# Substitutions in a minibinder against a YubB ferredoxin-like protein

The target was a YubB ferredoxin-like domain-containing protein from Bacillota.

Target sequence: MKNCFIEFIINNSERFDMLQNMFKLLKEEKEIDLIDFRDSKWFDFFDEESLMSFWWPTEQDIKEYNKLWNESSFINRFFDPRLNKKWDFESMLYAFKNGEYELVSCERVDKHVGRIEYYPFSWPYGGSEVFKALIESYGFMITKEEV

Starting binder sequence: MKTRKEVRELMRKVFEVVEDEIEEKADENGVDFKKVLPHVQRGMIRYIRTTDEDSVTFDDLDEYVRKKYLR

This is the structural model for those sequences.
């Protein structure tokens, strides 16, 4: 198995530092099975705007989502913008806690280009989505992906 | 209490059982399987997280996935 990576445009150096620090702590805590996805300390790696970019559903929002899902055709479920929500924050952390991959690095590889590397164990599809959710939460645009 | 390894194995085992059926469903409906897969993974994660993680069984997760994506 080879390292996968995602490259992105760094449009804000302070936010890249936040992402890099977030990734470092995720990596360290995942290695020793310490990630607590309900711990509020994870909020400290985000400014207010980036934190609010996640989906924060109420119970009513969940009920409306489920109703729309059940009423939608198979095709529409995957293309309707109302059903294509951003990741909720706790599910993103839970995915990092339990996902079948190793976090490798988050580095600046050029003046305006960042790269996250990870090593997937055995999940062949959809494994990169949580890394993209994390990167995009800081407002960075993904430019390249190697799976 | 489930360990991280046990959660990983639960999700993997369920996916291995349902993968071909979900792919067939996607093909029948003209949807790229690569579009469906991330949604299934995310759905399993949310289900396990929002129910009692320590009590969720293979059968519970399998039924959830089948109900949501195959029915």
């Amino acid at each position: 198995m080879k390292n996968c990576f995602i490259e992105f445009i760094i449009n804000n150096s302070e936010r890249f530092d936040m992402l890099q620090n977030m990734f470092k702590l995720l990596k360290e805590e995942k290695e020793i099975d310490l990630i607590d996805f309900r711990d509020s300390k994870w909020f400290d790696f985000f400014d207010e705007e980036s934190l609010m970019s996640f989906w924060w559903p109420t119970e009513q929002d969940i009920k409306e989502y489920n109703k729309l899902w059940n009423e939608s055709s198979f095709i529409n479920r995957f293309f309707d913008p109302r059903l294509n929500k951003k990741w909720d924050f706790e599910s993103m952390l839970y995915a990092f806690k339990n996902g079948e991959y190793e976090l490798v690095s988050c580095e600046r590889v050029d003046k305006h280009v960042g790269r996250i590397e990870y090593y997937p164990f055995s999940w062949p599809y959809g494994g990169s989505e949580v890394f993209k959710a994390l990167i995009e939460s800081y407002g960075f645009m993904i430019t390249k992906e190697e799976v | 209490m489930k360990t991280r390894k046990e959660v990983r194995e639960l999700m993997r085992k369920v996916f291995e059982v349902v993968e071909d059926e979900i792919e067939e469903k996607a093909d029948e409906n003209g949807v790229d399987f690569k579009k469906v897969l991330p949604h299934v993974q995310r759905g399993m994660i949310r289900y396990i997280r929002t129910t009692d993680e320590d009590s969720v069984t293979f059968d519970d997760l399998d039924e959830y996935v089948r109900k949501k994506y195959l029915r």

All structures and outcomes described here were computed, and none rests on a binding measurement.

## Q41F

In the starting binder, Q41 of helix 2 lay against target W123. Replacing it with phenylalanine made predicted affinity far lower, so the starting design remained the running best. The ring reached target W123, Y125 and G126, but the binder shifted and its R42 lost a hydrogen bond to the backbone of target K86. In this sequence background, accommodating the ring may have cost more than its contacts returned.

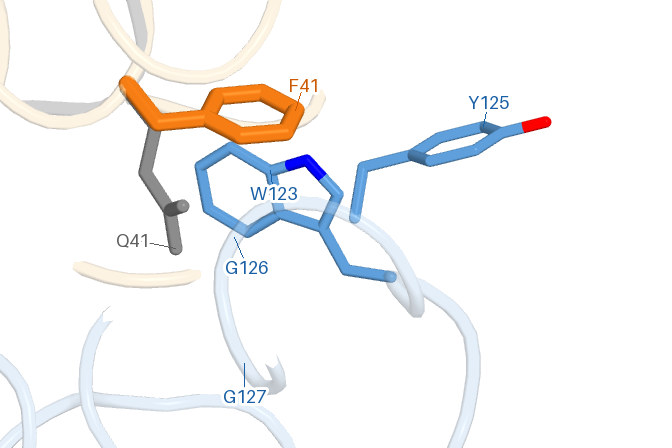
Q41F beside target W123, Y125 and G126, with the old side chain in gray, the new one in orange and target residues in blue. The close-ups each come from a single predicted structure, whose polar contacts are dashed; the text goes by what most predictions agree on, which may be fewer bonds.

## R46Y

Binder R46, also on helix 2, touched target W55 and formed a salt bridge with target D88. The tyrosine mutant ranked better and became the running best. Y46 made only glancing contact with target I62, D88 and S91, which does not readily explain the gain. A neutral ring with a polar tip may have suited this partly polar surface.

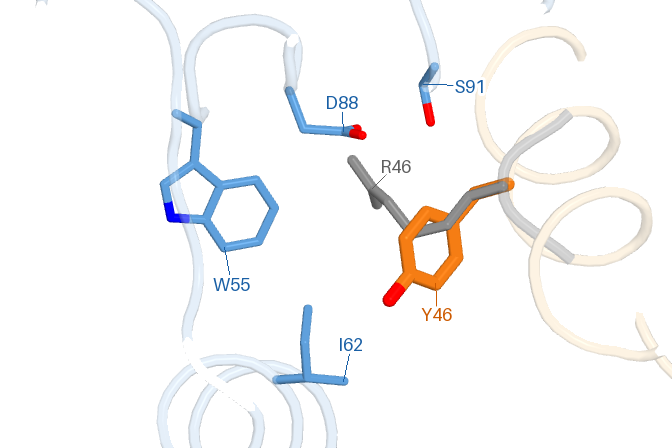
R46Y among target W55, I62, D88 and S91.

## E19I

Isoleucine replaced E19, a helix 1 residue with no consistent target contact. Predicted affinity was far lower. I19 did not engage the target either, yet the binder moved: its V18 met target F74, while its R4 let go of target K30 and N98. The effect was presumably indirect, perhaps because exchanging a charge for a hydrophobic group favored another placement.

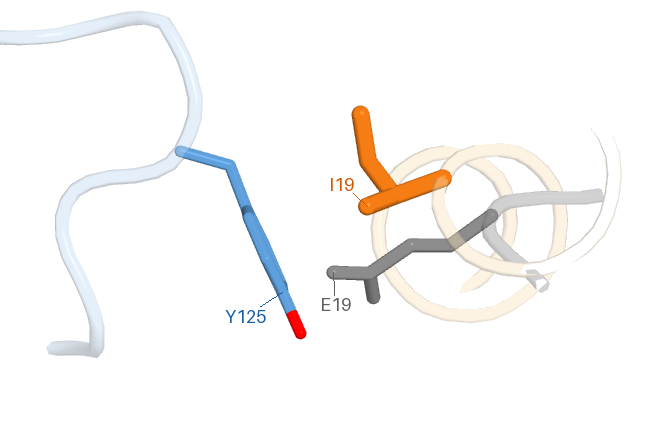
E19I near target Y125, with the old binder superimposed on the new pose.

## V7H and K25I

This mutant changed two helix 1 residues: V7, which grazed target Y94 and N98, and K25, which rested on target F74. It ranked worse than the running best. H7 hydrogen-bonded to target Y94, whereas I25 left target F74 and only brushed I75. The binder shifted, and its H39 lost a hydrogen bond to target Y65. Neither substitution could be blamed alone.

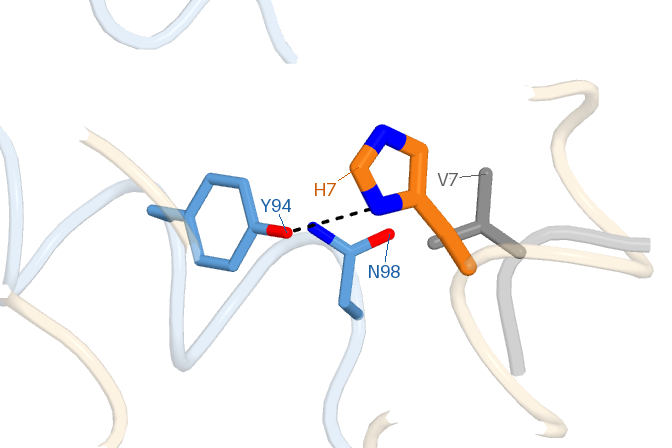
V7H beside target Y94 and N98.

## R4W

Near the start of helix 1, R4 formed a salt bridge with target D33, touched N98 and hydrogen-bonded to the backbone of K30, close to that lysine's positive charge. With tryptophan here, the design ranked far worse. W4 lay against target Y94 and N98 in an altered pose that took binder K25 and A26 off target F74. The bulky ring was probably a poor match for the polar site around target D33.

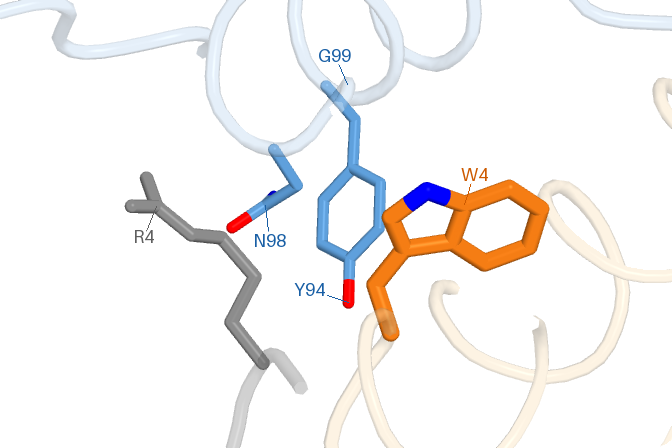
R4W with target Y94, N98 and G99, the old binder overlaid on the new pose.

## Y69L

Y69 on binder helix 3 sat against the aromatic target residues W69 and F78. Leucine in its place gave far lower predicted affinity. L69 had no lasting contact with the target, and the binder moved, losing contacts as distant as those of its R4. The tyrosine ring likely helped to anchor the pose through a reach and flat surface that leucine lacks.

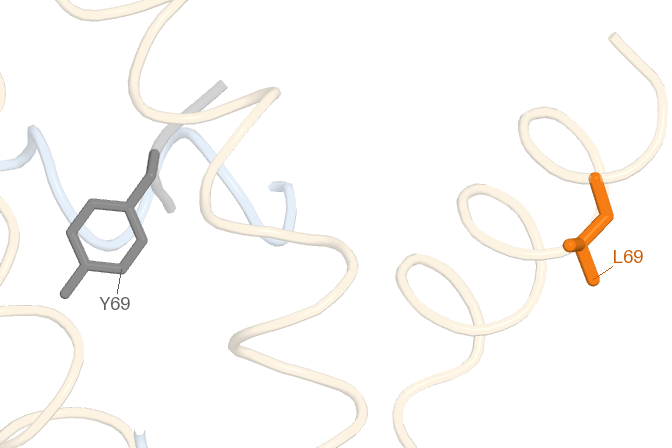
Y69L, with the old binder superimposed on the new pose and no target residue near enough to draw.

## Y46I

The tyrosine carried forward in helix 2, lightly touching target I62, D88 and S91, was changed to isoleucine. This mutant ranked far worse. I46 contacted target Y65, while binder H39 lost its hydrogen bond to that residue and binder R12 its salt bridge with target E100. Removing arginine's charge was apparently not sufficient at position 46, where shape or polarity also seemed to matter.

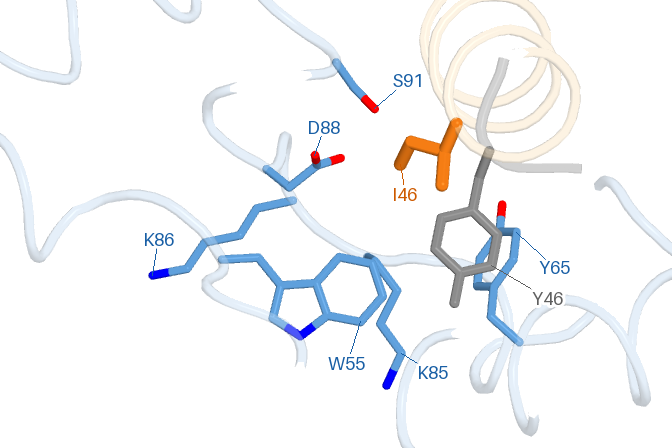
Y46I with target W55, Y65, D88 and S91, the old binder overlaid on the new pose.

## R8H and Q41F

Histidine at position 8 was combined with phenylalanine at 41. In the running best, R8 of helix 1 hydrogen-bonded to the target backbone at N98 and G99, touched E100 and Y125, and lay near the like charge of K30. Binder Q41 bonded to the backbone of target P124.

Predicted affinity was essentially unchanged, and the pair was not kept. Those hydrogen bonds disappeared, although H8 still touched target E100 and Y125, and F41 touched P124. Since Q41F alone had been very costly in the starting design, either H8 or the Y46 background may have made it tolerable.

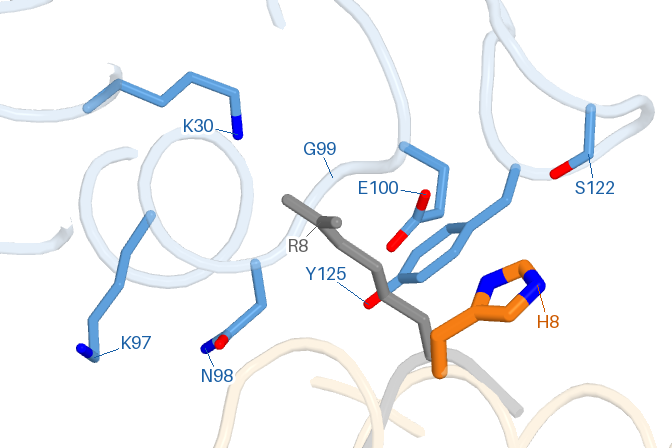
R8H among target K30, N98, G99, E100 and Y125.

## K25Y and K68S

Before these substitutions, binder K25 contacted target F74, and K68 of helix 3 lay against target W69 while its backbone hydrogen-bonded to W69 and R77. The double mutant had far lower predicted affinity. Y25 stayed on target F74, and S68 kept its predecessor's contacts except the bond to W69. Binder R8 and M11 also left target Y125. These modest changes did not clearly account for so large a drop.

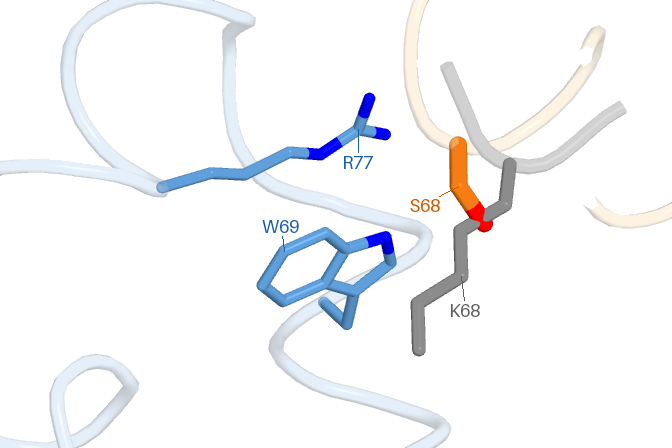
K68S beside target W69 and R77.

## R49K

Lysine replaced R49 of helix 2, which formed salt bridges with target D88 and E90, hydrogen-bonded to S91 and touched F37 and Y94. The mutant ranked about level with the running best and was not retained. K49 preserved the packing and salt bridges, lost the bond to target S91, and bonded through its backbone to target R38. A long, positive side chain seemed to be the main requirement beside these acidic residues.

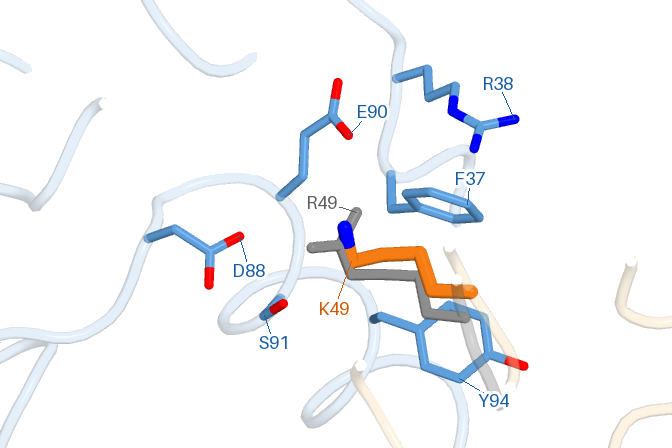
R49K with target F37, R38, D88, E90, S91 and Y94.

## E19T and A26L

Of the two helix 1 residues changed here, E19 had no stable target partner and A26 sat against target F74. The mutant ranked far worse. T19 remained unengaged and L26 kept the contact, but binder V31 lost target F74 and binder K35 lost target F78. Leucine may have crowded this aromatic patch, although threonine, uncharged and less favorable in helices, could equally have contributed.

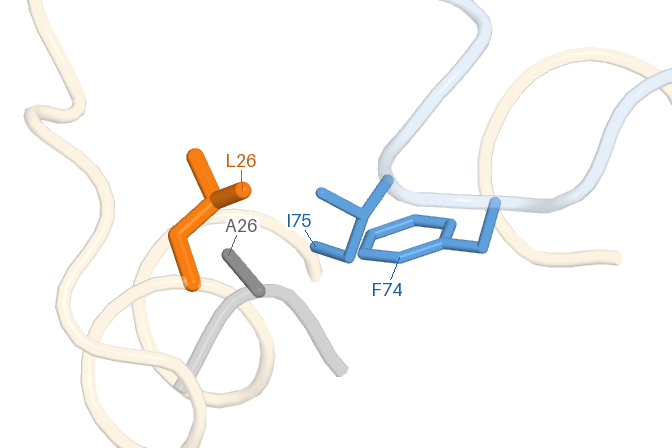
A26L beside target F74 and I75.

## R4S and R42Q

Two binder arginines were replaced together: R4, which contacted target K30, D33 and N98, and R42 of helix 2, which lay on target W87 and hydrogen-bonded to the backbone of K85 and K86. Predicted affinity hardly moved, and the running best stood. S4 formed hydrogen bonds with target D33, K97 and N98, whereas Q42 kept only the contact with W87. A gain at one site might have masked a loss at the other.

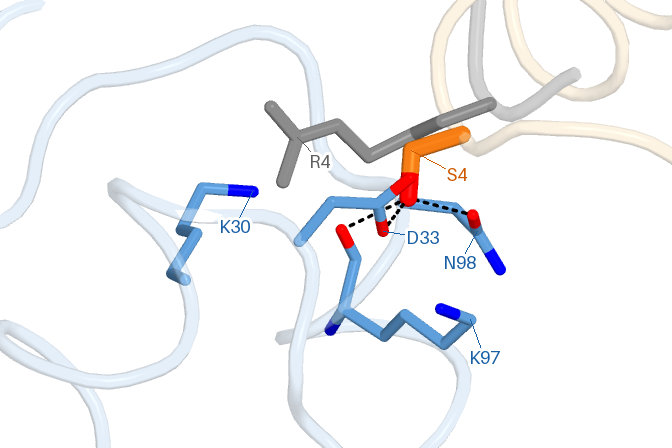
R4S among target K30, D33, K97 and N98.

## I48M

I48 on helix 2 made only slight contact with target Y94. Changing it to methionine left predicted affinity far lower. M48 touched that tyrosine just as lightly, but the binder repositioned, with its K25 and A26 meeting target F79 and its R4 no longer packing against D33. The local contacts offered no explanation, though the branched isoleucine may have supported the binder's own helix packing.

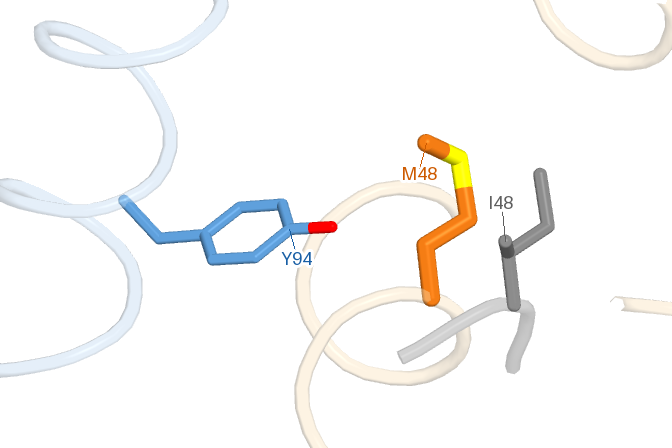
I48M near target Y94, with the old binder superimposed on the new pose.

## K25V

Binder K25, the helix 1 partner of target F74, was changed on its own to valine. The design ranked worse. V25 contacted target F79 instead, and binder H39 lost its interactions with target Y65 and W69. As isoleucine had also left F74, short branched side chains seemed less able than lysine's long aliphatic stem to cover that ring.

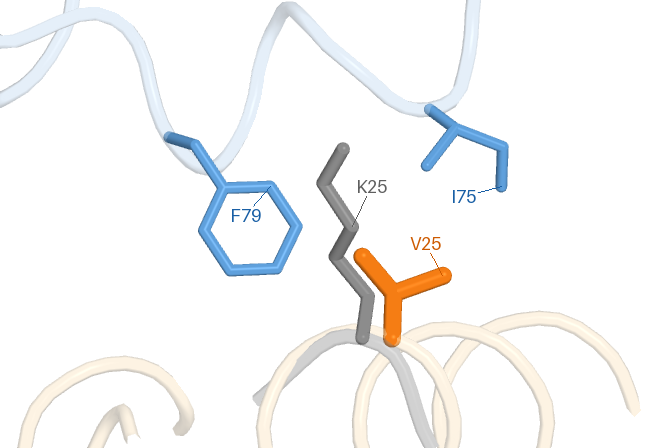
K25V with target I75 and F79, the old binder overlaid on the new pose.

## R4S

Serine again replaced binder R4 beside target K30, D33 and N98, this time with binder R42 intact. Predicted affinity was higher, and the mutant, carrying R4S and R46Y, became the running best. The S4 backbone hydrogen-bonded to target D33, and its side chain to N98 and the backbone of K97. A small polar residue probably fitted this site while relieving repulsion from target K30. Comparison with the earlier double mutant implied that R42Q had cancelled the benefit, plausibly by removing the bonds to the target backbone.

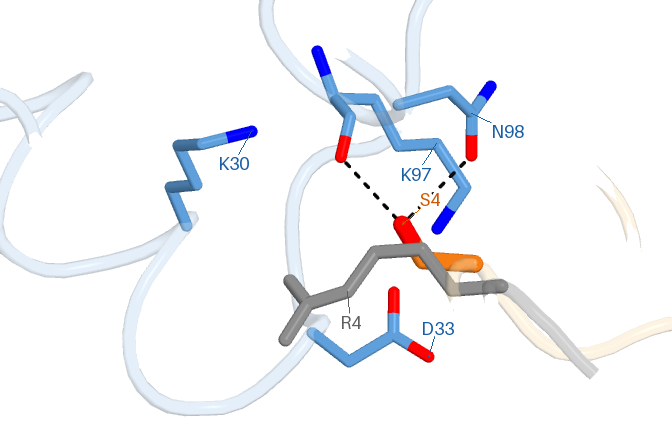
R4S beside target K30, D33, K97 and N98.

## E19R

In the new running best, binder E19 just reached target Y125. Reversing its charge with arginine left the ranking about the same, and glutamate was kept. R19 skimmed target W123 and P124, and binder F15 regained contact with P124. Set against the isoleucine and threonine mutants, this suggested that a long charged side chain of either sign suited the position.

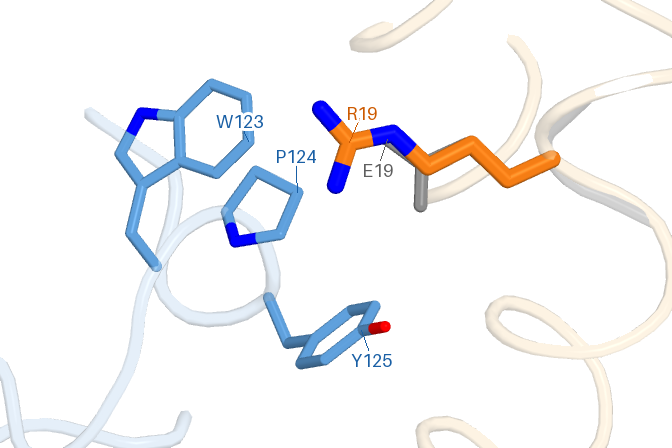
E19R near target W123, P124 and Y125.

## M11K and L37M

This mutant altered M11 of helix 1, in marginal contact with target N98, and L37 of helix 2, which rested on target Y125. It ranked better and became the running best. K11 had no persistent target contact, and M37 stayed on Y125. Binder S4 gained a side-chain hydrogen bond to target D33 and packing against N98, while binder V7 left target Y94 and binder H39 lost its bond to target Y65. Flexible methionine may have fitted the ring better, or lysine may have suited a position with little target contact, but the two effects were not separated.

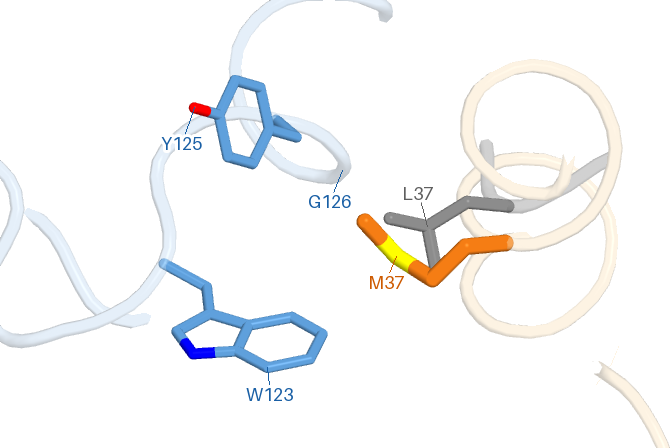
L37M beside target W123, Y125 and G126.

## The design combining R4S, M11K, L37M and R46Y

The best design overall carried these four substitutions and ranked far better than the start, with a confidently predicted interface.

Final binder sequence: MKTSKEVRELKRKVFEVVEDEIEEKADENGVDFKKVMPHVQRGMIYYIRTTDEDSVTFDDLDEYVRKKYLR

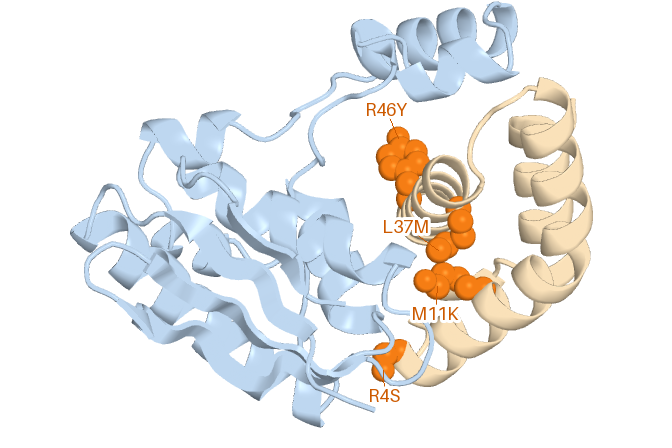
The whole final complex, with the target in pale blue, the binder in pale orange and side chains that differ from the start as orange spheres.

The predictions favored a binder that covered the target's hydrophobic patch of W69, F74, I75, F78 and F79. Binder K25, A26, N29, V31, K35, V36, H39, K68 and Y69 supplied that surface. Within it, the clearest preferences were for an aromatic ring at 69 and for lysine over a short branched residue at 25.

Along binder helix 2, the favored residues were arginine at 42 for bonding to the target backbone, and arginine or lysine at 49 for pairing with target D88 and E90. Binder I45, I48 and E53 lay against target Y94. Tyrosine was preferred at 46 despite its sparse contacts, and methionine at 37 was favored together with lysine at 11. On helix 1, a small hydrogen-bonding residue at 4 suited target D33 and N98, while binder R8 and R12 engaged target E100.

The predictions disfavored tryptophan at binder position 4, isoleucine at 19 or 46, valine at 25, methionine at 48, leucine at 69 and, in the starting background, phenylalanine at 41. Most of these displaced the binder, so a new hydrophobic contact was a poor guide to predicted affinity unless the rest of the interface stayed in place.